# Editing a minibinder against a Fulvivirga DUF1735 domain-containing protein

The target, a DUF1735 domain-containing protein from Fulvivirga, possibly one domain of it: MKKYLPFFLLLTGSLLYSACSSDDVEDLTTITIDSDLKQSFEVSVAETGPTTISTEKTFDATSDAQILDFGNKISAYQMDSLTLEFKSYVGAADINLNNASLSIKKADGSNLGSFTLIPSSNIQEINLKEFDDNNVVITITFDDASTQAISDAFLADNKISIAVSASVDGQPADFTVETVLYLKVSGSLAG

The starting design, a 64-residue minibinder: EPKFPDIDLVIIADPDEDFEEAKKLVKELREADDSAAIFWLYKIDGRLILWVLVGGYYLRIRFT

Predicted starting complex, target first:
Amino acid sequence: MKKYLPFFLLLTGSLLYSACSSDDVEDLTTITIDSDLKQSFEVSVAETGPTTISTEKTFDATSDAQILDFGNKISAYQMDSLTLEFKSYVGAADINLNNASLSIKKADGSNLGSFTLIPSSNIQEINLKEFDDNNVVITITFDDASTQAISDAFLADNKISIAVSASVDGQPADFTVETVLYLKVSGSLAG
Amino acid sequence: EPKFPDIDLVIIADPDEDFEEAKKLVKELREADDSAAIFWLYKIDGRLILWVLVGGYYLRIRFT
């Protein structure tokens, strides 16, 4: 009885492996990785003058070496979310970010979507010192149609641009906005 | 004089409820009104705050 147990385990193990082969093999040849595209904005609002912020950054998937390893075998991008953090804040404790909006653009400059985050100068939801001190991460997600459009733009051009417009309700203020765009990238590894 | 949020809703929830519960709520809100284009979500002092544009209204949903 004990002499045949190792043989029985080998036989059952072989059958289980074969039973999982058809659909799992297709999944094993397509690899999905996470790619986080980072941009950092240095904001300096002087003691006098404008309190407005206007900037645009390109999020280029080819800046990620893992994506370069796919070569021409990328089959899909899947946009998940965008995060913001306010860091290195120097300024008064009662300064808020307001009138905030995003505009997302294709490589050819056409608009994929425009989004108002904070529509008014009297909204005091984002206090810069408080958000910095508490290590607050703002996570932004889009509707399914916008998410698909951004993903398709990445598949076409490997990049998009995000334009940010906002203001602060006091001065001076210095801080960094750290931004991460989270992607999933699918494809076969380049040979 | 802008009023923001237009609707301020407090949901009493387990403080250990995560980002995934907030995402499920947004999915339900979008199914009810397909004009919901964006939400933004953050946590401060153990409280989760969600902002959504739905039907031309800004909702602030505070999970406690």

The site considered here spans two stretches of target strand, F115 to I118 and I138 to T141. Between them lie loops, including P119, S120, S121 and E125, and a helical segment carrying E130, F131 and N134. The surface mixes hydrophobic, polar and acidic side chains.

All structures and changes in binding here are predictions, and none has been measured. Each step edits the working design, meaning the best one so far. At the outset this is the starting design, which cannot be placed on the target with confidence.

## Step 1: Y58->F

In silico, Y58->F should lower affinity for the target. The edit removes the hydroxyl from an aromatic ring on the binder's fourth strand. Neither version docks reliably, so the loss cannot be traced to a particular hydrogen bond. Y58 stays.

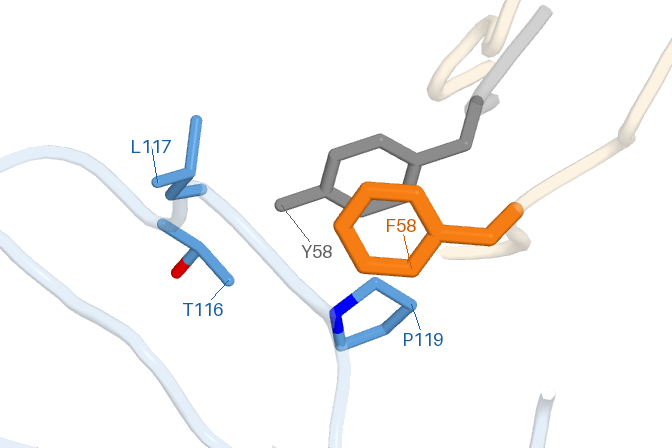
Y58->F near target T116, L117 and P119, with the old side chain gray, the new one orange and target residues blue. Only one of the repeated predictions is pictured each time, with dashes for its possible hydrogen bonds; some don't hold up in repeat predictions, and the text doesn't count them.

## Step 2: P2->M

P2->M is likely a setback for predicted binding. Proline restricts the backbone of the binder's N-terminal loop, whereas methionine is long and flexible. The binding position remains uncertain, leaving no contacts to explain the result, and P2 is kept.

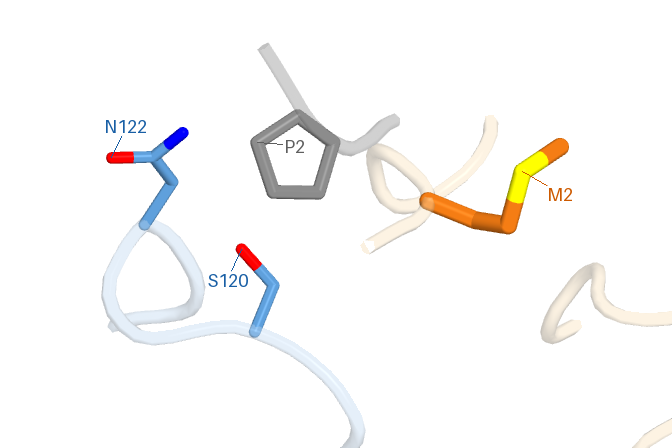
P2->M near target S120 and N122.

## Step 3: K43->N

If K43->N is applied to the binder, binding is expected to go down. On the second strand, a long, positive side chain becomes a short, neutral one. Asparagine generally suits strands less well than lysine, but without a settled complex that is only a possible cause. The edit is dropped.

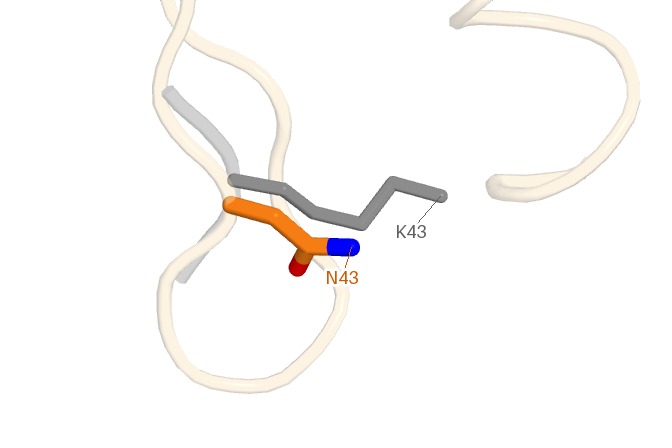
K43->N, with no target residue close enough to be drawn.

## Step 4: P2->I and R30->L

The binder bearing P2->I and R30->L is predicted to stick to the target about as well as the working design. Both edits introduce aliphatic side chains, one in the N-terminal loop and one in the first helix. Docking is still unresolved. The edits could each be neutral or could offset one another, and neither is adopted.

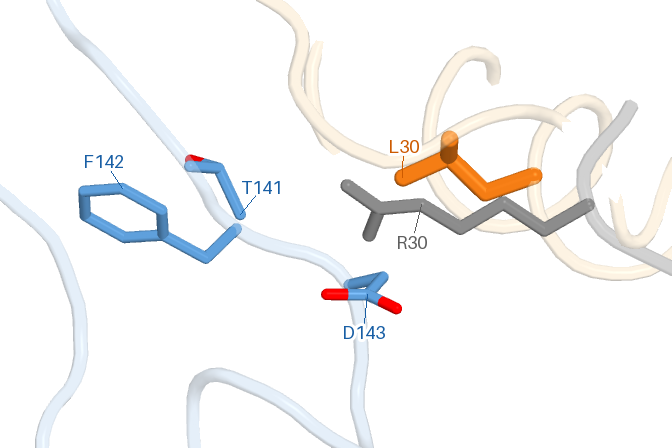
R30->L near target T141, F142 and D143.

## Step 5: F4->V

When F4->V is introduced, the modelled complex with the target is weaker. Valine keeps this binder loop position hydrophobic but offers much less surface than a phenyl ring. Size may matter here, though there is no dependable interface to check. F4 remains.

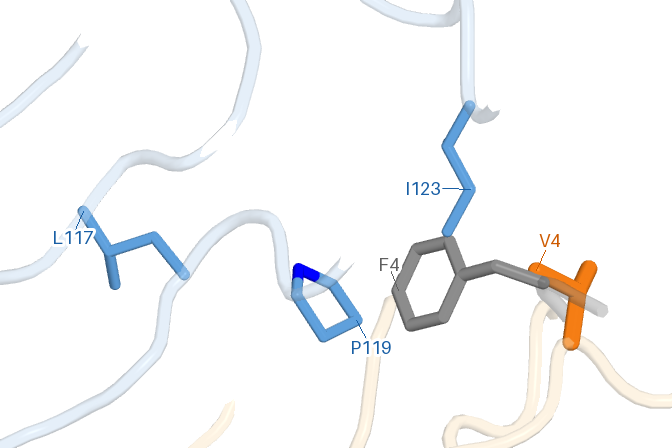
F4->V near target L117, P119 and I123.

## Step 6: R30->E and R60->K

R30->E and R60->K may render the binder less potent at binding the target, according to the prediction. The first reverses a charge on the helix, and the second keeps a positive charge on the fourth strand but gives up the guanidinium group. Their effects cannot be separated, and the placement stays uncertain. Both arginines are retained.

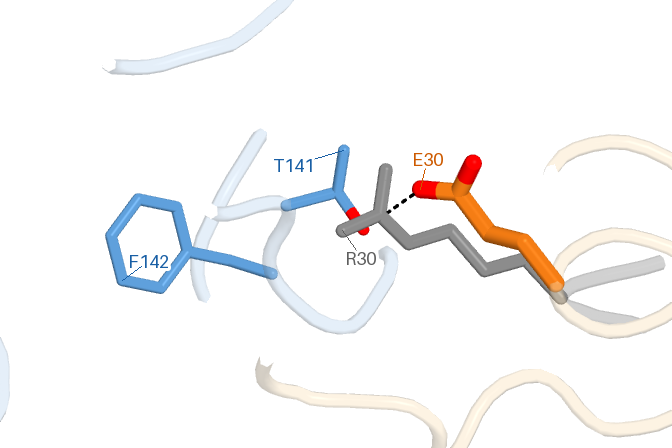
R30->E near target T141 and F142, with the old binder laid onto the new pose.

## Step 7: A37->L

In silico, A37->L should reduce affinity for the target. Leucine adds hydrophobic bulk to the binder's second strand, which generally helps only where there is room to bury it. No trustworthy docking emerges to show whether there is, and A37 stays.

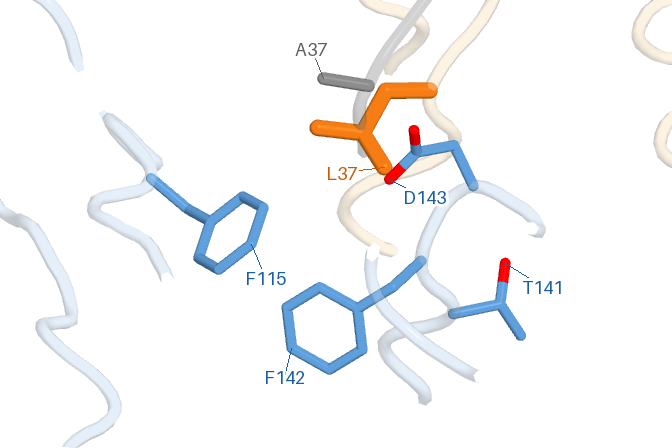
A37->L near target F115, T141, F142 and D143.

## Step 8: A37->L and F39->L

The pairing of A37->L with F39->L is likely a setback in the modelled binding. Exchanging a nearby ring on the same strand for a smaller side chain does not make L37 worthwhile. The complex is still too uncertain to interpret, and both edits are discarded.

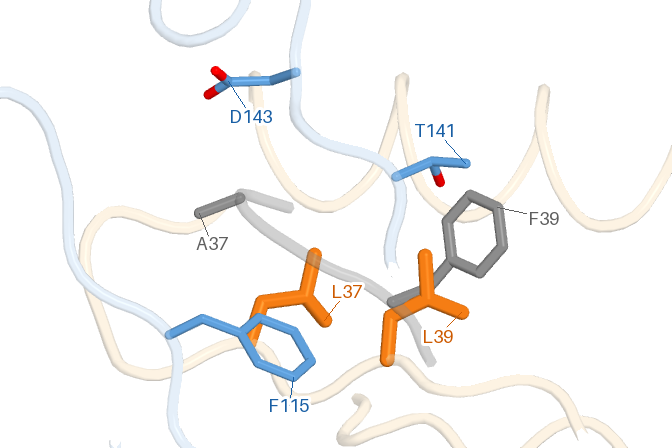
F39->L and A37->L near target F115, T141 and D143.

## Step 9: F4->D

If F4->D is applied, predicted binding goes down. A small acid replaces the loop's aromatic ring, again without a reliable binding position. Since valine also fares worse here, the shared loss of a large hydrophobic side chain is a plausible cause. F4 is kept.

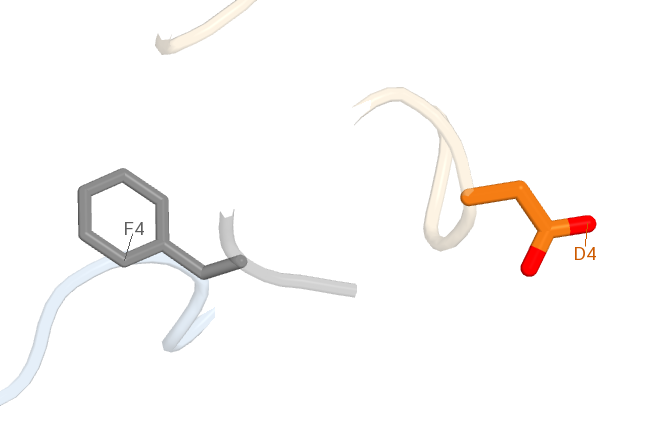
F4->D, with the old binder laid onto the new pose and no target residue close enough to be drawn.

## Step 10: F19->V

The binder bearing F19->V is expected to stick to the target worse than the working design. Valine is smaller and, being β-branched, less suited to the helix it sits in. The cost might lie within the binder's own fold, but no credible contacts are available to decide. The starting design remains the working design.

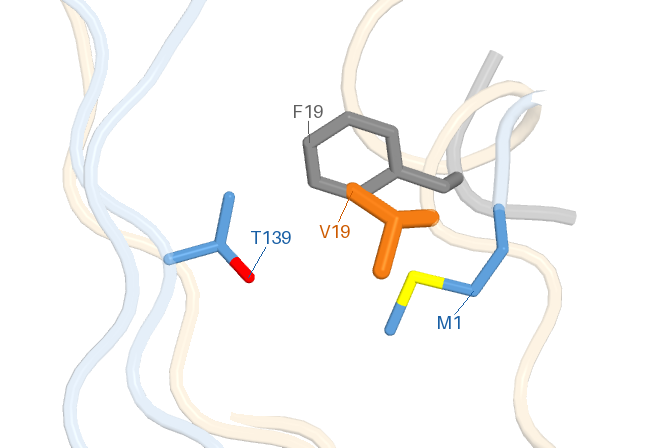
F19->V near target M1 and T139.

## Step 11: L41->Y

When L41->Y is introduced, the predicted complex is far tighter. The binder now has a well-defined position on the target. Y41, on its second strand, rests against target T139, and their backbones hydrogen-bond as paired strands do.

Leucine has the same backbone groups, so the gain presumably comes from the side chain. Tyrosine favors strands, and its broad ring may steady the pairing by lying against the threonine. This single edit is carried into the working design.

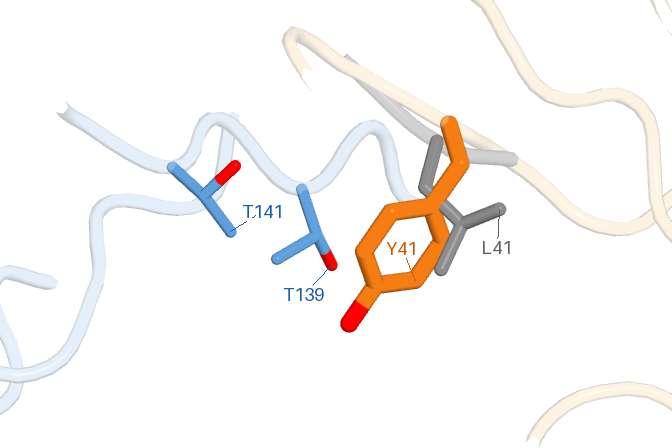
L41->Y near target T139 and T141.

## Step 12: Y41->H and I44->V

Y41->H and I44->V may render the binder far less potent, as computed. H41 preserves both the backbone hydrogen bond and the packing with target T139. Further along the strand, I44 lies against target E130, N134 and V136, while the shorter V44 no longer reaches N134.

That lost contact may contribute, as may histidine's smaller, more polar ring. The contacts change little for so large a drop, and neither edit can be singled out. Both are rejected.

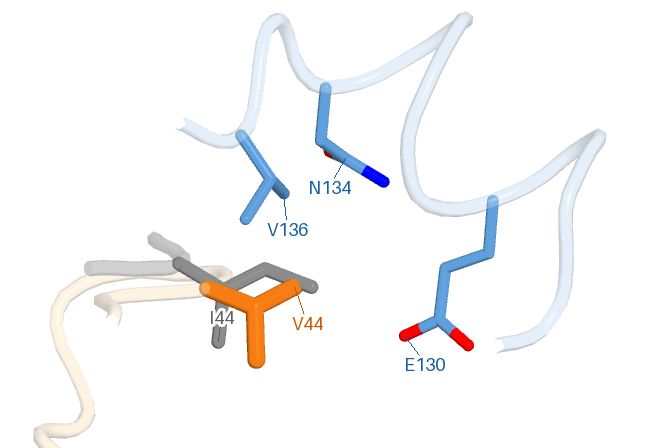
I44->V near target E130, N134 and V136.

## Step 13: K43->M and R60->D

In silico, K43->M with R60->D should sharply lower affinity for the target. Beforehand, binder K43 only grazes target V136 and V137, whereas R60 leans against target E125 and forms a salt bridge with it. Afterwards, the binder cannot be placed reliably.

Putting an acid where a positive residue faced a glutamate is the more obvious suspect, although the simultaneous loss of K43 prevents a firm assignment. The working design is unchanged.

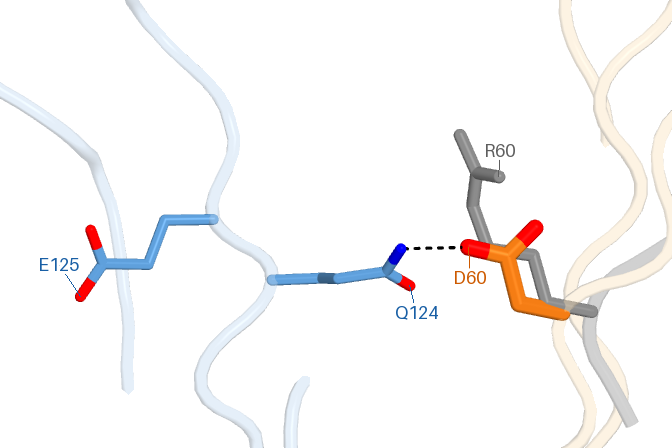
R60->D near target Q124 and E125.

## Step 14: F39->D and I44->L

F39->D with I44->L is likely an improvement in predicted binding. Binder F39 contacts target L117, while D39 sits against F115 instead and keeps the backbone pairing with T141. L44 holds on to target E130 and N134 but leaves V136. Elsewhere, binder W40 gains contact with F115, and R60 loses its close packing against E125.

Removing the ring at 39 may let W40 settle against the target's hydrophobic strand. Leucine also retains the reach to N134 that valine lacked. Neither edit is tested alone, so they share the credit, and both are carried forward.

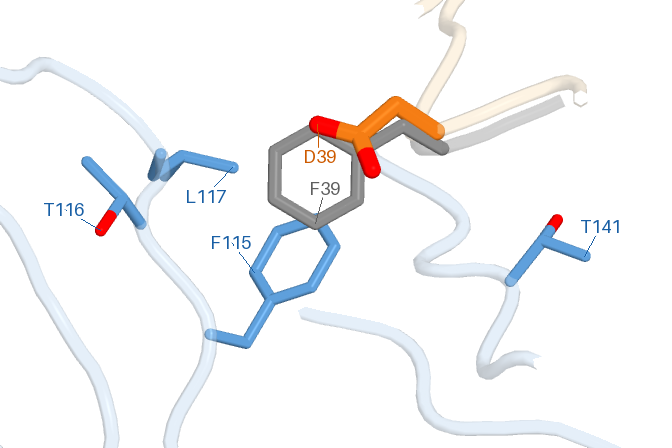
F39->D near target F115, T116, L117 and T141.

## Step 15: W51->F and L53->N

If W51->F and L53->N are applied, binding is predicted to go up. Both lie on the binder's third strand. W51 touches target E125 and hydrogen-bonds to it, while F51, lacking the indole NH, keeps only the packing. Position 53 has no consistent target contact before or after.

Away from the edits, binder W40 loses touch with E125, and binder E1 comes to rest against target S120, hydrogen-bonding to S121 and its backbone. A small readjustment that engages the N-terminus could outweigh the lost hydrogen bond, though which edit causes it is unclear. Both join the working design.

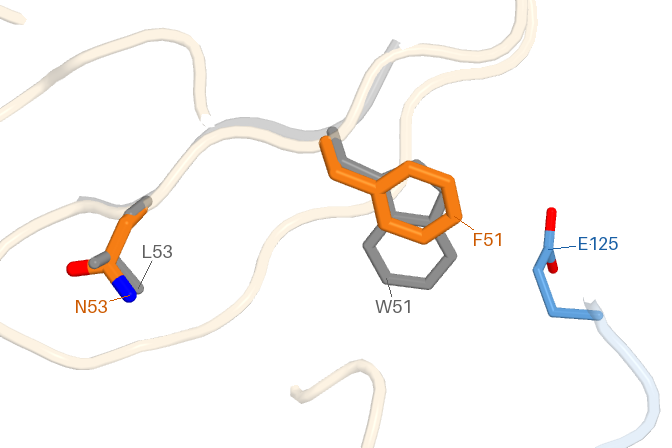
W51->F and L53->N near target E125.

## Step 16: E1->V and Y41->V

The binder bearing E1->V and Y41->V is modelled as sticking far worse than the working design. E1 had engaged target S120 and S121, and Y41 had paired with T139. With valine at both positions, no dependable binding position remains.

Valine offers neither a hydrogen-bonding side chain for the serine loop nor a ring to cover T139. The result fits the earlier benefit of tyrosine, but either loss could contribute. Neither edit is kept.

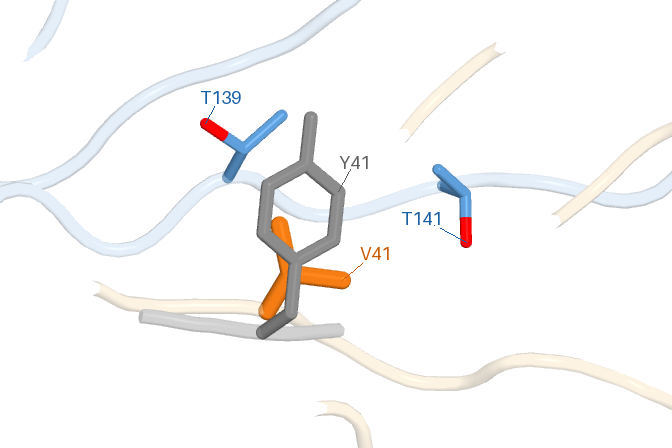
Y41->V near target T139 and T141.

## Step 17: E1->D and I49->K

When E1->D and I49->K are introduced, the computed complex is far weaker. D1, a methylene shorter than glutamate, makes no lasting contact with target S120 or S121. On the third strand, I49 only brushes target E125, whereas K49 forms a salt bridge with it.

The binder also shifts. Its P2 loses target P119 and S120, and its F4 leaves I118 and picks up T116. Binder K27 gains a salt bridge with target D144, and binder A36 meets F115. These new contacts apparently fail to make up for the disturbed N-terminal loop, though either edit could drive the shift. Both are dropped.

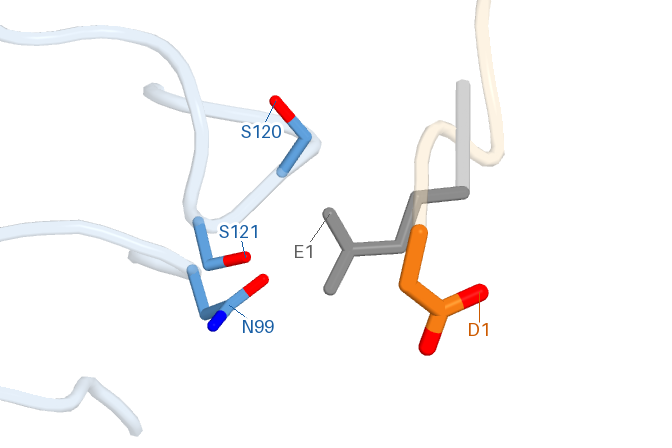
E1->D near target N99, S120 and S121.

## The resulting design

The best design overall comes from step 15 and carries F39->D, L41->Y, I44->L, W51->F and L53->N. It has a confidently modelled interface and is predicted to bind far better than the start.

Its sequence: EPKFPDIDLVIIADPDEDFEEAKKLVKELREADDSAAIDWYYKLDGRLILFVNVGGYYLRIRFT

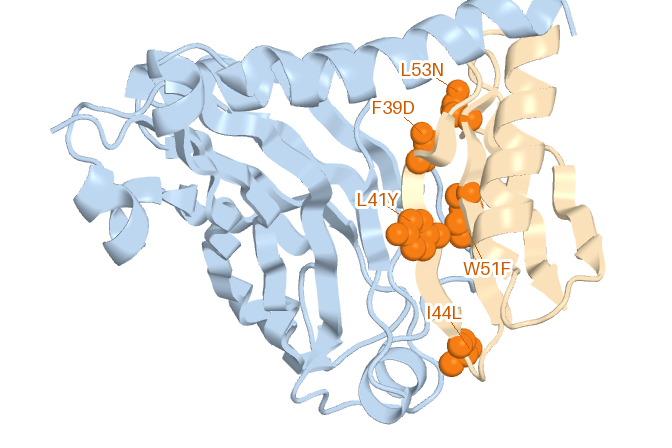
The whole final complex, with the target pale blue, the binder pale orange and side chains that differ from the start as orange spheres.

## What this target wants from a binder

The predictions favor a binder strand that pairs with target T139 and T141 through the backbones of Y41 and D39. Tyrosine at 41 is the only edit shown to help by itself, while position 39 needs no ring. Large aromatics on this strand cover the hydrophobic surface: W40 meets target F115, L117, I118, I126, I138 and I140, and Y42 meets F131, V136 and I138. Neither was varied. At 44, leucine or isoleucine reaches target N134.

Around target E125, the favored arrangement is a positive R60, a hydrogen bond from Y42 and packing from F51. At the target's loop, it is a glutamate at binder position 1 reaching S121, with P2 and Y58 against P119 and a large hydrophobic F4 against I118, P119 and I123.

The predictions argue against valine or aspartate at 4 and leucine at 37. They also disfavor, on evidence from paired edits, shortening E1, shrinking Y41, valine at 44, an acid at 60 and lysine at 49. An added salt bridge is no assurance of better predicted binding when the rest of the interface moves.